Fitting a nanobody to an ABM domain-containing protein

A proline sits in a loop just past the end of a helix on the target, an ABM domain-containing protein. Its ring has no charge and no NH to donate a hydrogen bond, so it offers a small nonpolar surface to the nanobody that serves as binder. All structures and binding outcomes described here come from computer prediction, not from measurement.

Target sequence: MSQDRLEESTVEESAVEKSSEGESSASVADGLARTPQPPYYAVIFTSLKAEYGHGYAEMAERMLELAAQQPGFLGVESAREQLGITVSYWASREAIAAWKANIEHREAQRLGRERWYSAFRTRICRVEREYGMSG

Starting binder sequence: EVQLVESGGGLVQPGGSLRLSCAASGGTFSIGVMGWFRQAPGKEREFVAAINLSNGSTAYADSVKGRFTISADNSKNTAYLQMNSLKPEDTAVYYCAKSRGGIFSDWGQGTLVTVSS

Structure prediction before any mutation:
Amino acid sequence: MSQDRLEESTVEESAVEKSSEGESSASVADGLARTPQPPYYAVIFTSLKAEYGHGYAEMAERMLELAAQQPGFLGVESAREQLGITVSYWASREAIAAWKANIEHREAQRLGRERWYSAFRTRICRVEREYGMSG
Amino acid sequence: EVQLVESGGGLVQPGGSLRLSCAASGGTFSIGVMGWFRQAPGKEREFVAAINLSNGSTAYADSVKGRFTISADNSKNTAYLQMNSLKPEDTAVYYCAKSRGGIFSDWGQGTLVTVSS
Repeated sequence: MSQDRLEESTVEESAVEKSSEGESSASVADGLARTPQPPYYAVIFTSLKAEYGHGYAEMAERMLELAAQQPGFLGVESAREQLGITVSYWASREAIAAWKANIEHREAQRLGRERWYSAFRTRICRVEREYGMSG
Repeated sequence: EVQLVESGGGLVQPGGSLRLSCAASGGTFSIGVMGWFRQAPGKEREFVAAINLSNGSTAYADSVKGRFTISADNSKNTAYLQMNSLKPEDTAVYYCAKSRGGIFSDWGQGTLVTVSS
């Protein structure tokens, strides 16, 4: 297994999952990410929150802001009830790796592992094809 | 409300080079992400490259990595795309765009690049 086992996008992508503030850049824009034509990559983060989550909403908002500044960031979608699902979209595996190596992101990942999540799973996928209905 | 104008497109033979420019006006250039996208005939727009204007970090699509280089000159409010070792499959209309909060909302008019013998 690769470095994916060491990095848990516990933070920013999941941050958009309707923690408390509700509104995200994707939600404000049109609710669905407007990704370019494939191929590109998706990072799927699924999580269960721990009972006590002080600081989660503020860090989640910060991580979304930082992720949006990464040059390979293509968008994000998030939803949460008991299970949280955040999908972030990236131009390349290199962009994903650079984001995971970000100093502030690594700090937030550690906090998520220690405080905010009781379980999570990250899956990194290449998107080969997409289709849909325009809103 | 940033206005973006691309230039530098044209006809070039395979293996050749072109440099595209994207001049920005009417807003703040020095923060955010500038990107290049392209749209080939019969296809939707695809990502090419992007640069964070504050710290200079870059990202490239797999198909252009090693051949294309994005850069920016904040003093001239201009982003550039140096395209080397051009191939027929690089033929497309190239658009520059500026991101706000992770969303590319400001777009130029496009400049045509044709790579053919």

Numbering runs sequentially along each chain, without an antibody scheme. The proline is target P71, and binder V33, A50 and A59 lie against it. Binder V33 and N52 also contact target Q69, while the binder's framework reaches target P36, Q37, Y41, L74, A91 and E94. Each variant makes one swap in the best design so far and is compared with it.

The first variant is I51->V in CDR2, where the isoleucine only grazes target P71. Predicted binding is unchanged, and the swap is not kept. Valine makes the same faint contact, so the carbon it lacks probably adds little.

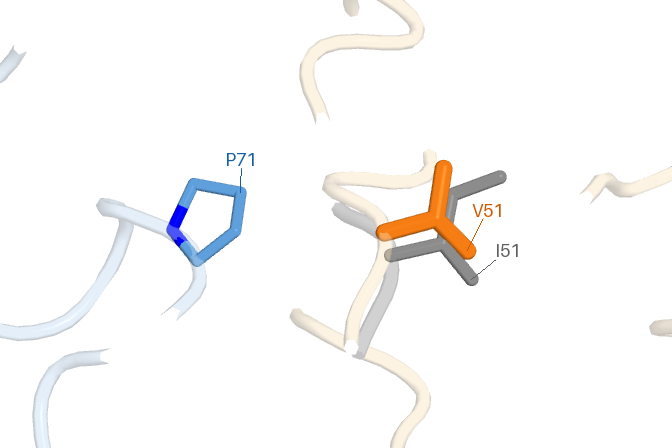
I51->V beside target P71, with the old side chain in gray, the new one in orange and the target in blue. Throughout, dashed lines are the polar contacts of just the one model drawn; the text counts only contacts that most of the models share.

In CDR3, F104->N replaces an aromatic ring that lightly touches target F73. Predicted affinity is much lower, and the variant has no reliable docked position. So light a contact hardly explains the loss. The ring may support the binder's own loop in a way that a small polar amide cannot.

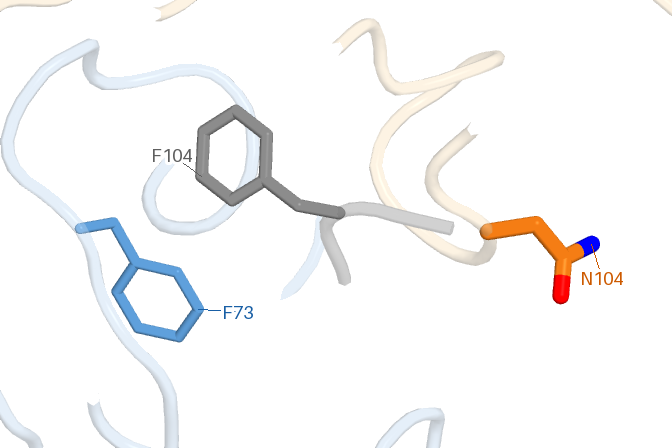
F104->N near target F73, with the variant overlaid on the earlier design's pose.

G102->D, also in CDR3, changes a glycine that brushes target A68 and F73. Predicted binding is sharply reduced, with no dependable placement on the target. Aspartate may bring a charge too close to these nonpolar residues, or the loop may need a backbone shape that glycine adopts more easily.

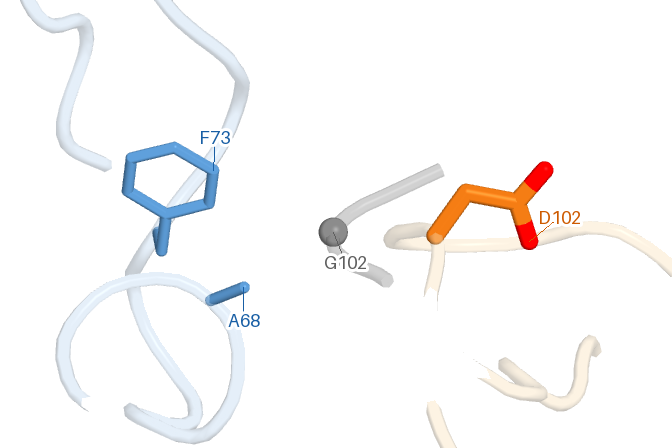
G102->D near target A68 and F73, overlaid on the earlier design's pose.

Binder N52 in CDR2 forms a hydrogen bond to the backbone of target Q69, and the next swap is N52->Y. Predicted affinity falls steeply, and the arrangement of the complex becomes uncertain. Tyrosine can form hydrogen bonds too, but its hydroxyl lies much farther out, so it probably forfeits this bond while adding bulk.

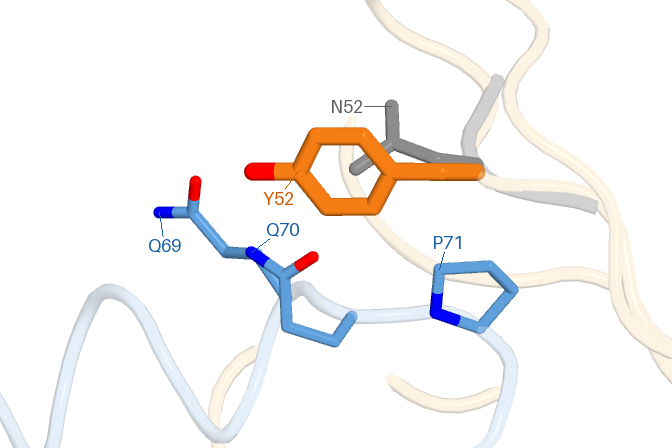
N52->Y with target Q69, Q70 and P71, overlaid on the earlier design's pose.

S57->G removes a CDR2 side chain at a position that just reaches target P71. Predicted binding stays about level, and serine is retained. Glycine still skims the proline, and elsewhere binder E44 gains packing against target Q37. The serine hydroxyl appears dispensable.

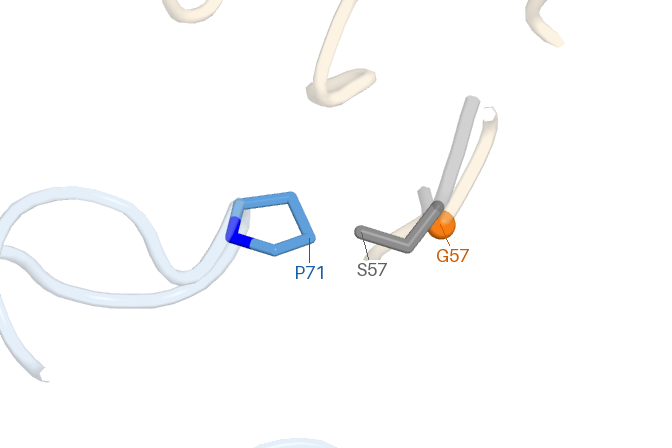
S57->G next to target P71.

S57->Y puts a large aromatic side chain in place of that same serine at the edge of target P71. Predicted binding is greatly reduced, and no trustworthy binding position emerges. Aromatic rings often stack well on proline, but with serine and glycine both tolerated, the likely reading is that this spot lacks room for one.

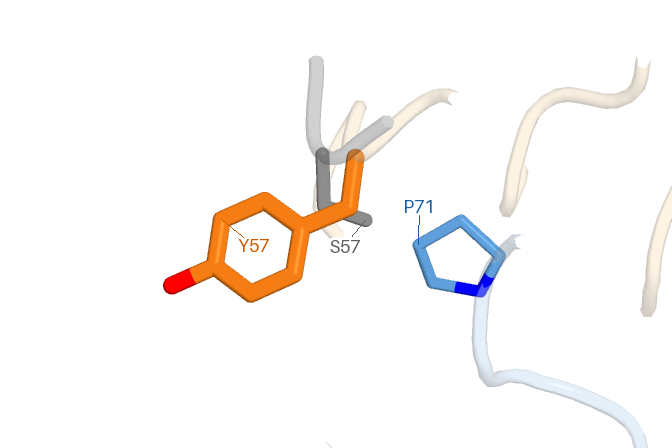
S57->Y next to target P71.

In CDR1, I31->T changes a residue that has no consistent contact with the target. Predicted binding is improved, and this variant becomes the best design so far. Threonine makes no consistent contact either, so the contacts do not explain the gain. A smaller, more polar side chain may suit the loop's shape or its exposure to water.

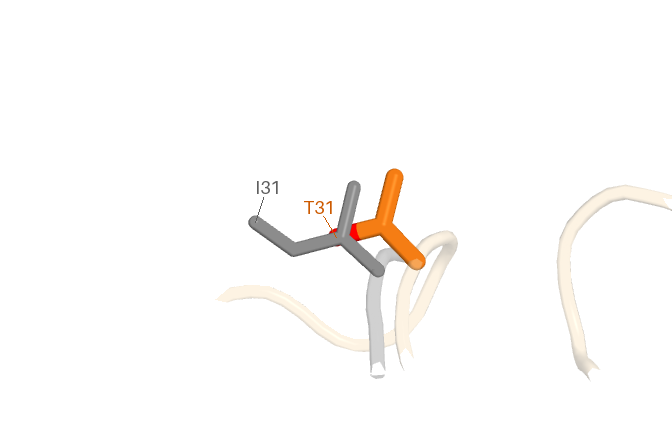
I31->T, with no target residue near enough to be drawn.

With T31 carried forward, A50->V enlarges a CDR2 side chain that rests on target P71. Predicted affinity is far lower, and the binder cannot be placed with confidence. The alanine methyl probably fills the available space already, leaving valine's two extra carbons to push the proline away.

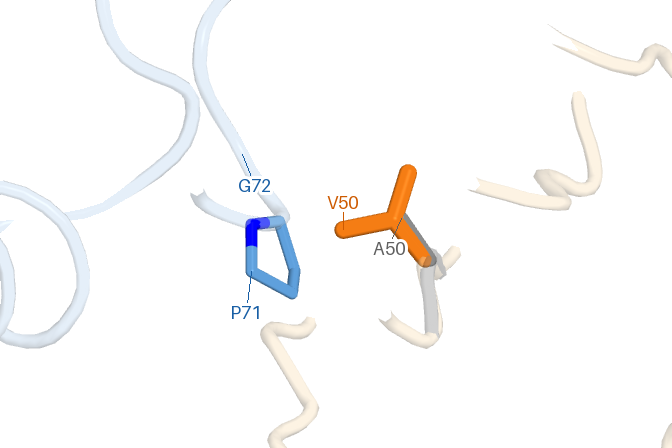
A50->V with target P71 and G72, overlaid on the earlier design's pose.

A59->I changes the other CDR2 alanine pressed against target P71. Predicted binding again drops heavily, without a reliable model of the complex. Isoleucine is nonpolar like the proline, so its size and branching are the likelier problem.

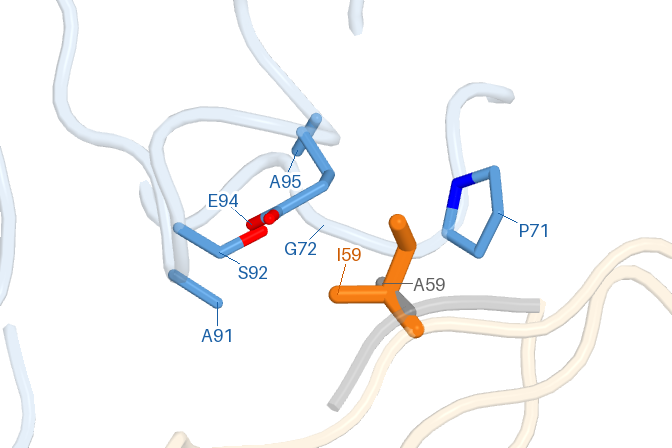
A59->I with target P71, G72, A91, S92, E94 and A95.

V33->I lengthens a CDR1 side chain that, in the best design so far, packs against target Q69 but no longer against P71. Predicted binding is essentially unchanged, so valine stays. Isoleucine reaches both residues, showing that an added contact need not bring a predicted gain.

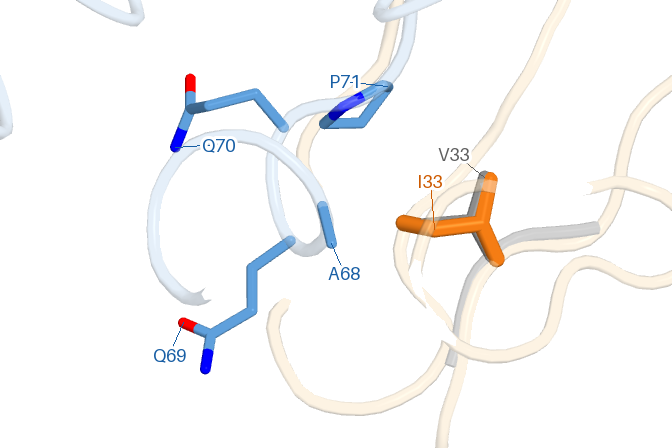
V33->I beside target A68, Q69, Q70 and P71.

V33->P replaces the same valine on target Q69 with a ring that closes onto the backbone. Predicted affinity is higher, and the design carrying I31->T + V33->P is now the best so far. Proline lies against both Q69 and P71 of the target. Since isoleucine does so too without benefit, the gain may come from proline's compact shape or from stiffening CDR1 in a suitable conformation.

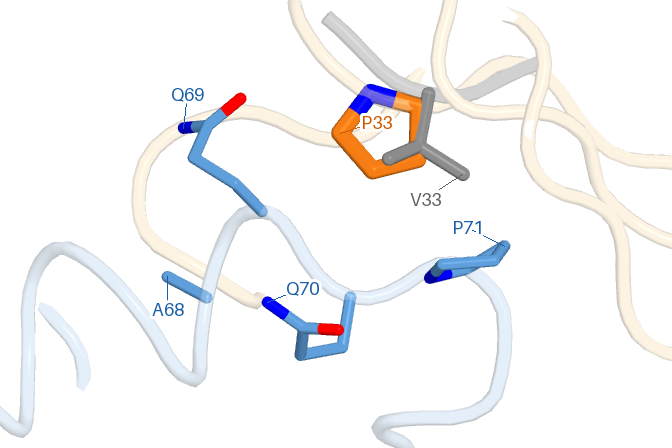
V33->P beside target A68, Q69, Q70 and P71.

On this new background, A59->G removes the methyl group that sits on target P71. Predicted binding is strongly reduced. Glycine only grazes the proline, and binder P33 loses its packing there, although binder N52 gains some. Taken with the isoleucine result, this suggests a close fit at position 59, where one methyl fills a space that glycine leaves empty and a larger group overcrowds.

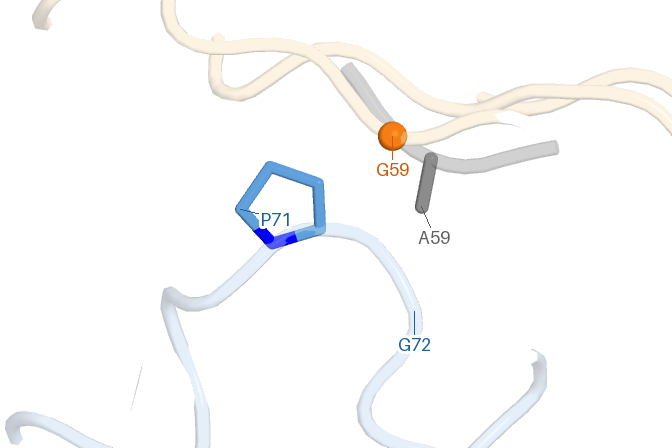
A59->G with target P71 and G72.

G101->A adds a methyl in CDR3, where the glycine makes faint contact with target A68. Predicted affinity holds about steady, and the swap is not adopted. Alanine touches A68 just as lightly, and binder T31 picks up a hydrogen bond to target Q69. There seems to be room for a methyl, though the new bond yields no clear advantage.

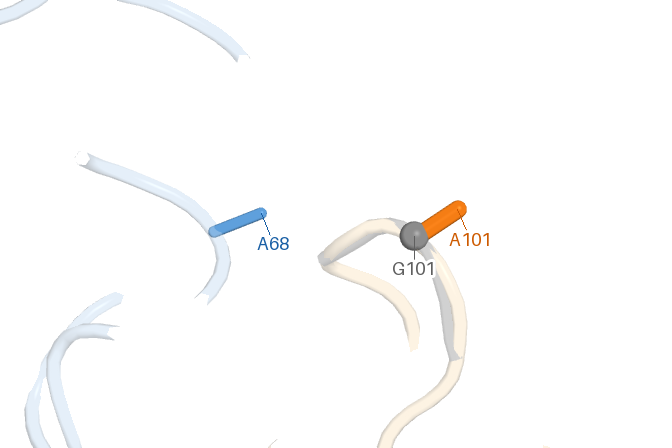
G101->A near target A68.

Back in CDR2, T58->M replaces a threonine in marginal contact with target P71. Predicted binding is unchanged, and threonine remains. The longer methionine gets no more contact with the proline, perhaps because this side chain points away from it.

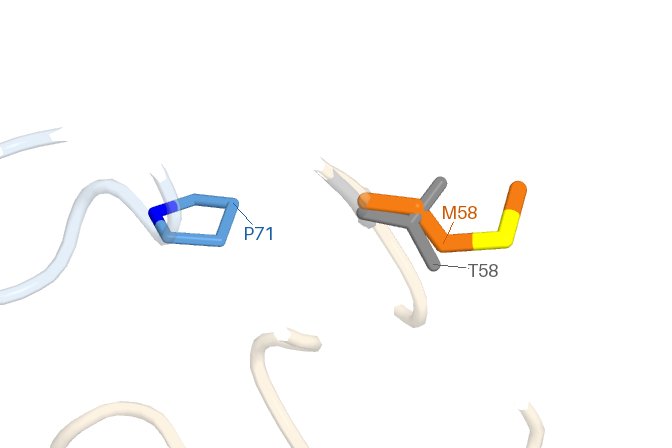
T58->M near target P71.

T58->I keeps the branched shape of that threonine on the fringe of target P71 but makes it nonpolar. Predicted affinity is about the same, and the swap is left out. Isoleucine also just skims the proline, while neighboring binder S57 gains packing against it. With three different side chains faring alike, position 58 appears to contribute little directly.

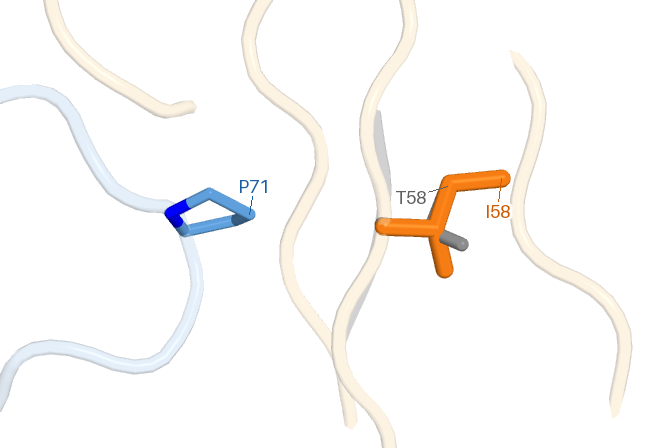
T58->I near target P71.

The best design overall carries I31->T + V33->P. Its predicted binding is greatly improved over the starting design, and its interface is modelled with confidence.

Final binder sequence: EVQLVESGGGLVQPGGSLRLSCAASGGTFSTGPMGWFRQAPGKEREFVAAINLSNGSTAYADSVKGRFTISADNSKNTAYLQMNSLKPEDTAVYYCAKSRGGIFSDWGQGTLVTVSS

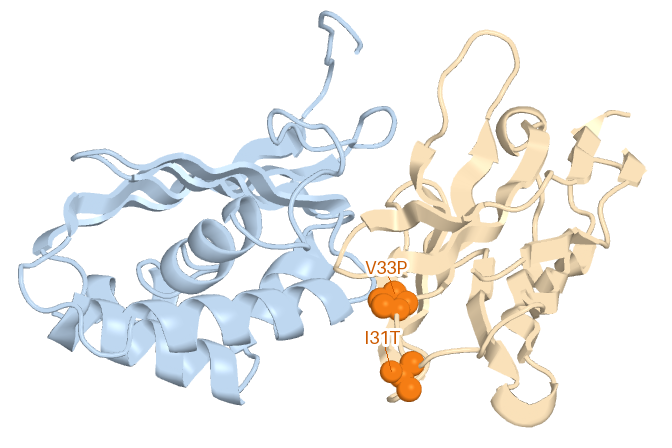
The whole final complex, with the target in pale blue, the binder in pale orange and the changed side chains, T31 and P33, as orange spheres.

The predictions favor a binder that surrounds target P71 with compact nonpolar side chains: proline at 33 and alanine at 50 and 59. They also favor keeping binder N52 for its hydrogen bond to the backbone of target Q69, a small residue at 57, glycine at 102 and phenylalanine at 104. Threonine is preferred to isoleucine at 31, for reasons the contacts leave open. Positions 51, 58 and 101 accept the swaps tried without predicted benefit.

The rest of the modelled interface is untested by swaps. Binder F37 packs against target P36, binder F47 against target L74 and A91, and binder I103 against target S25 and A26. Binder K43, E44 and R45 hold target Q37 through packing and backbone hydrogen bonds. Binder D62 hydrogen-bonds to target Y41, and binder K65 forms a salt bridge with target E94. Two pairs of like charges remain: binder E44 near target E130, and binder D62 near target E94.

The predictions argue against added bulk at binder positions 50, 52, 57 and 59, against removing the methyl at 59, and against aspartate at 102 or asparagine at 104. Around this proline, they favor a close fit over a larger side chain.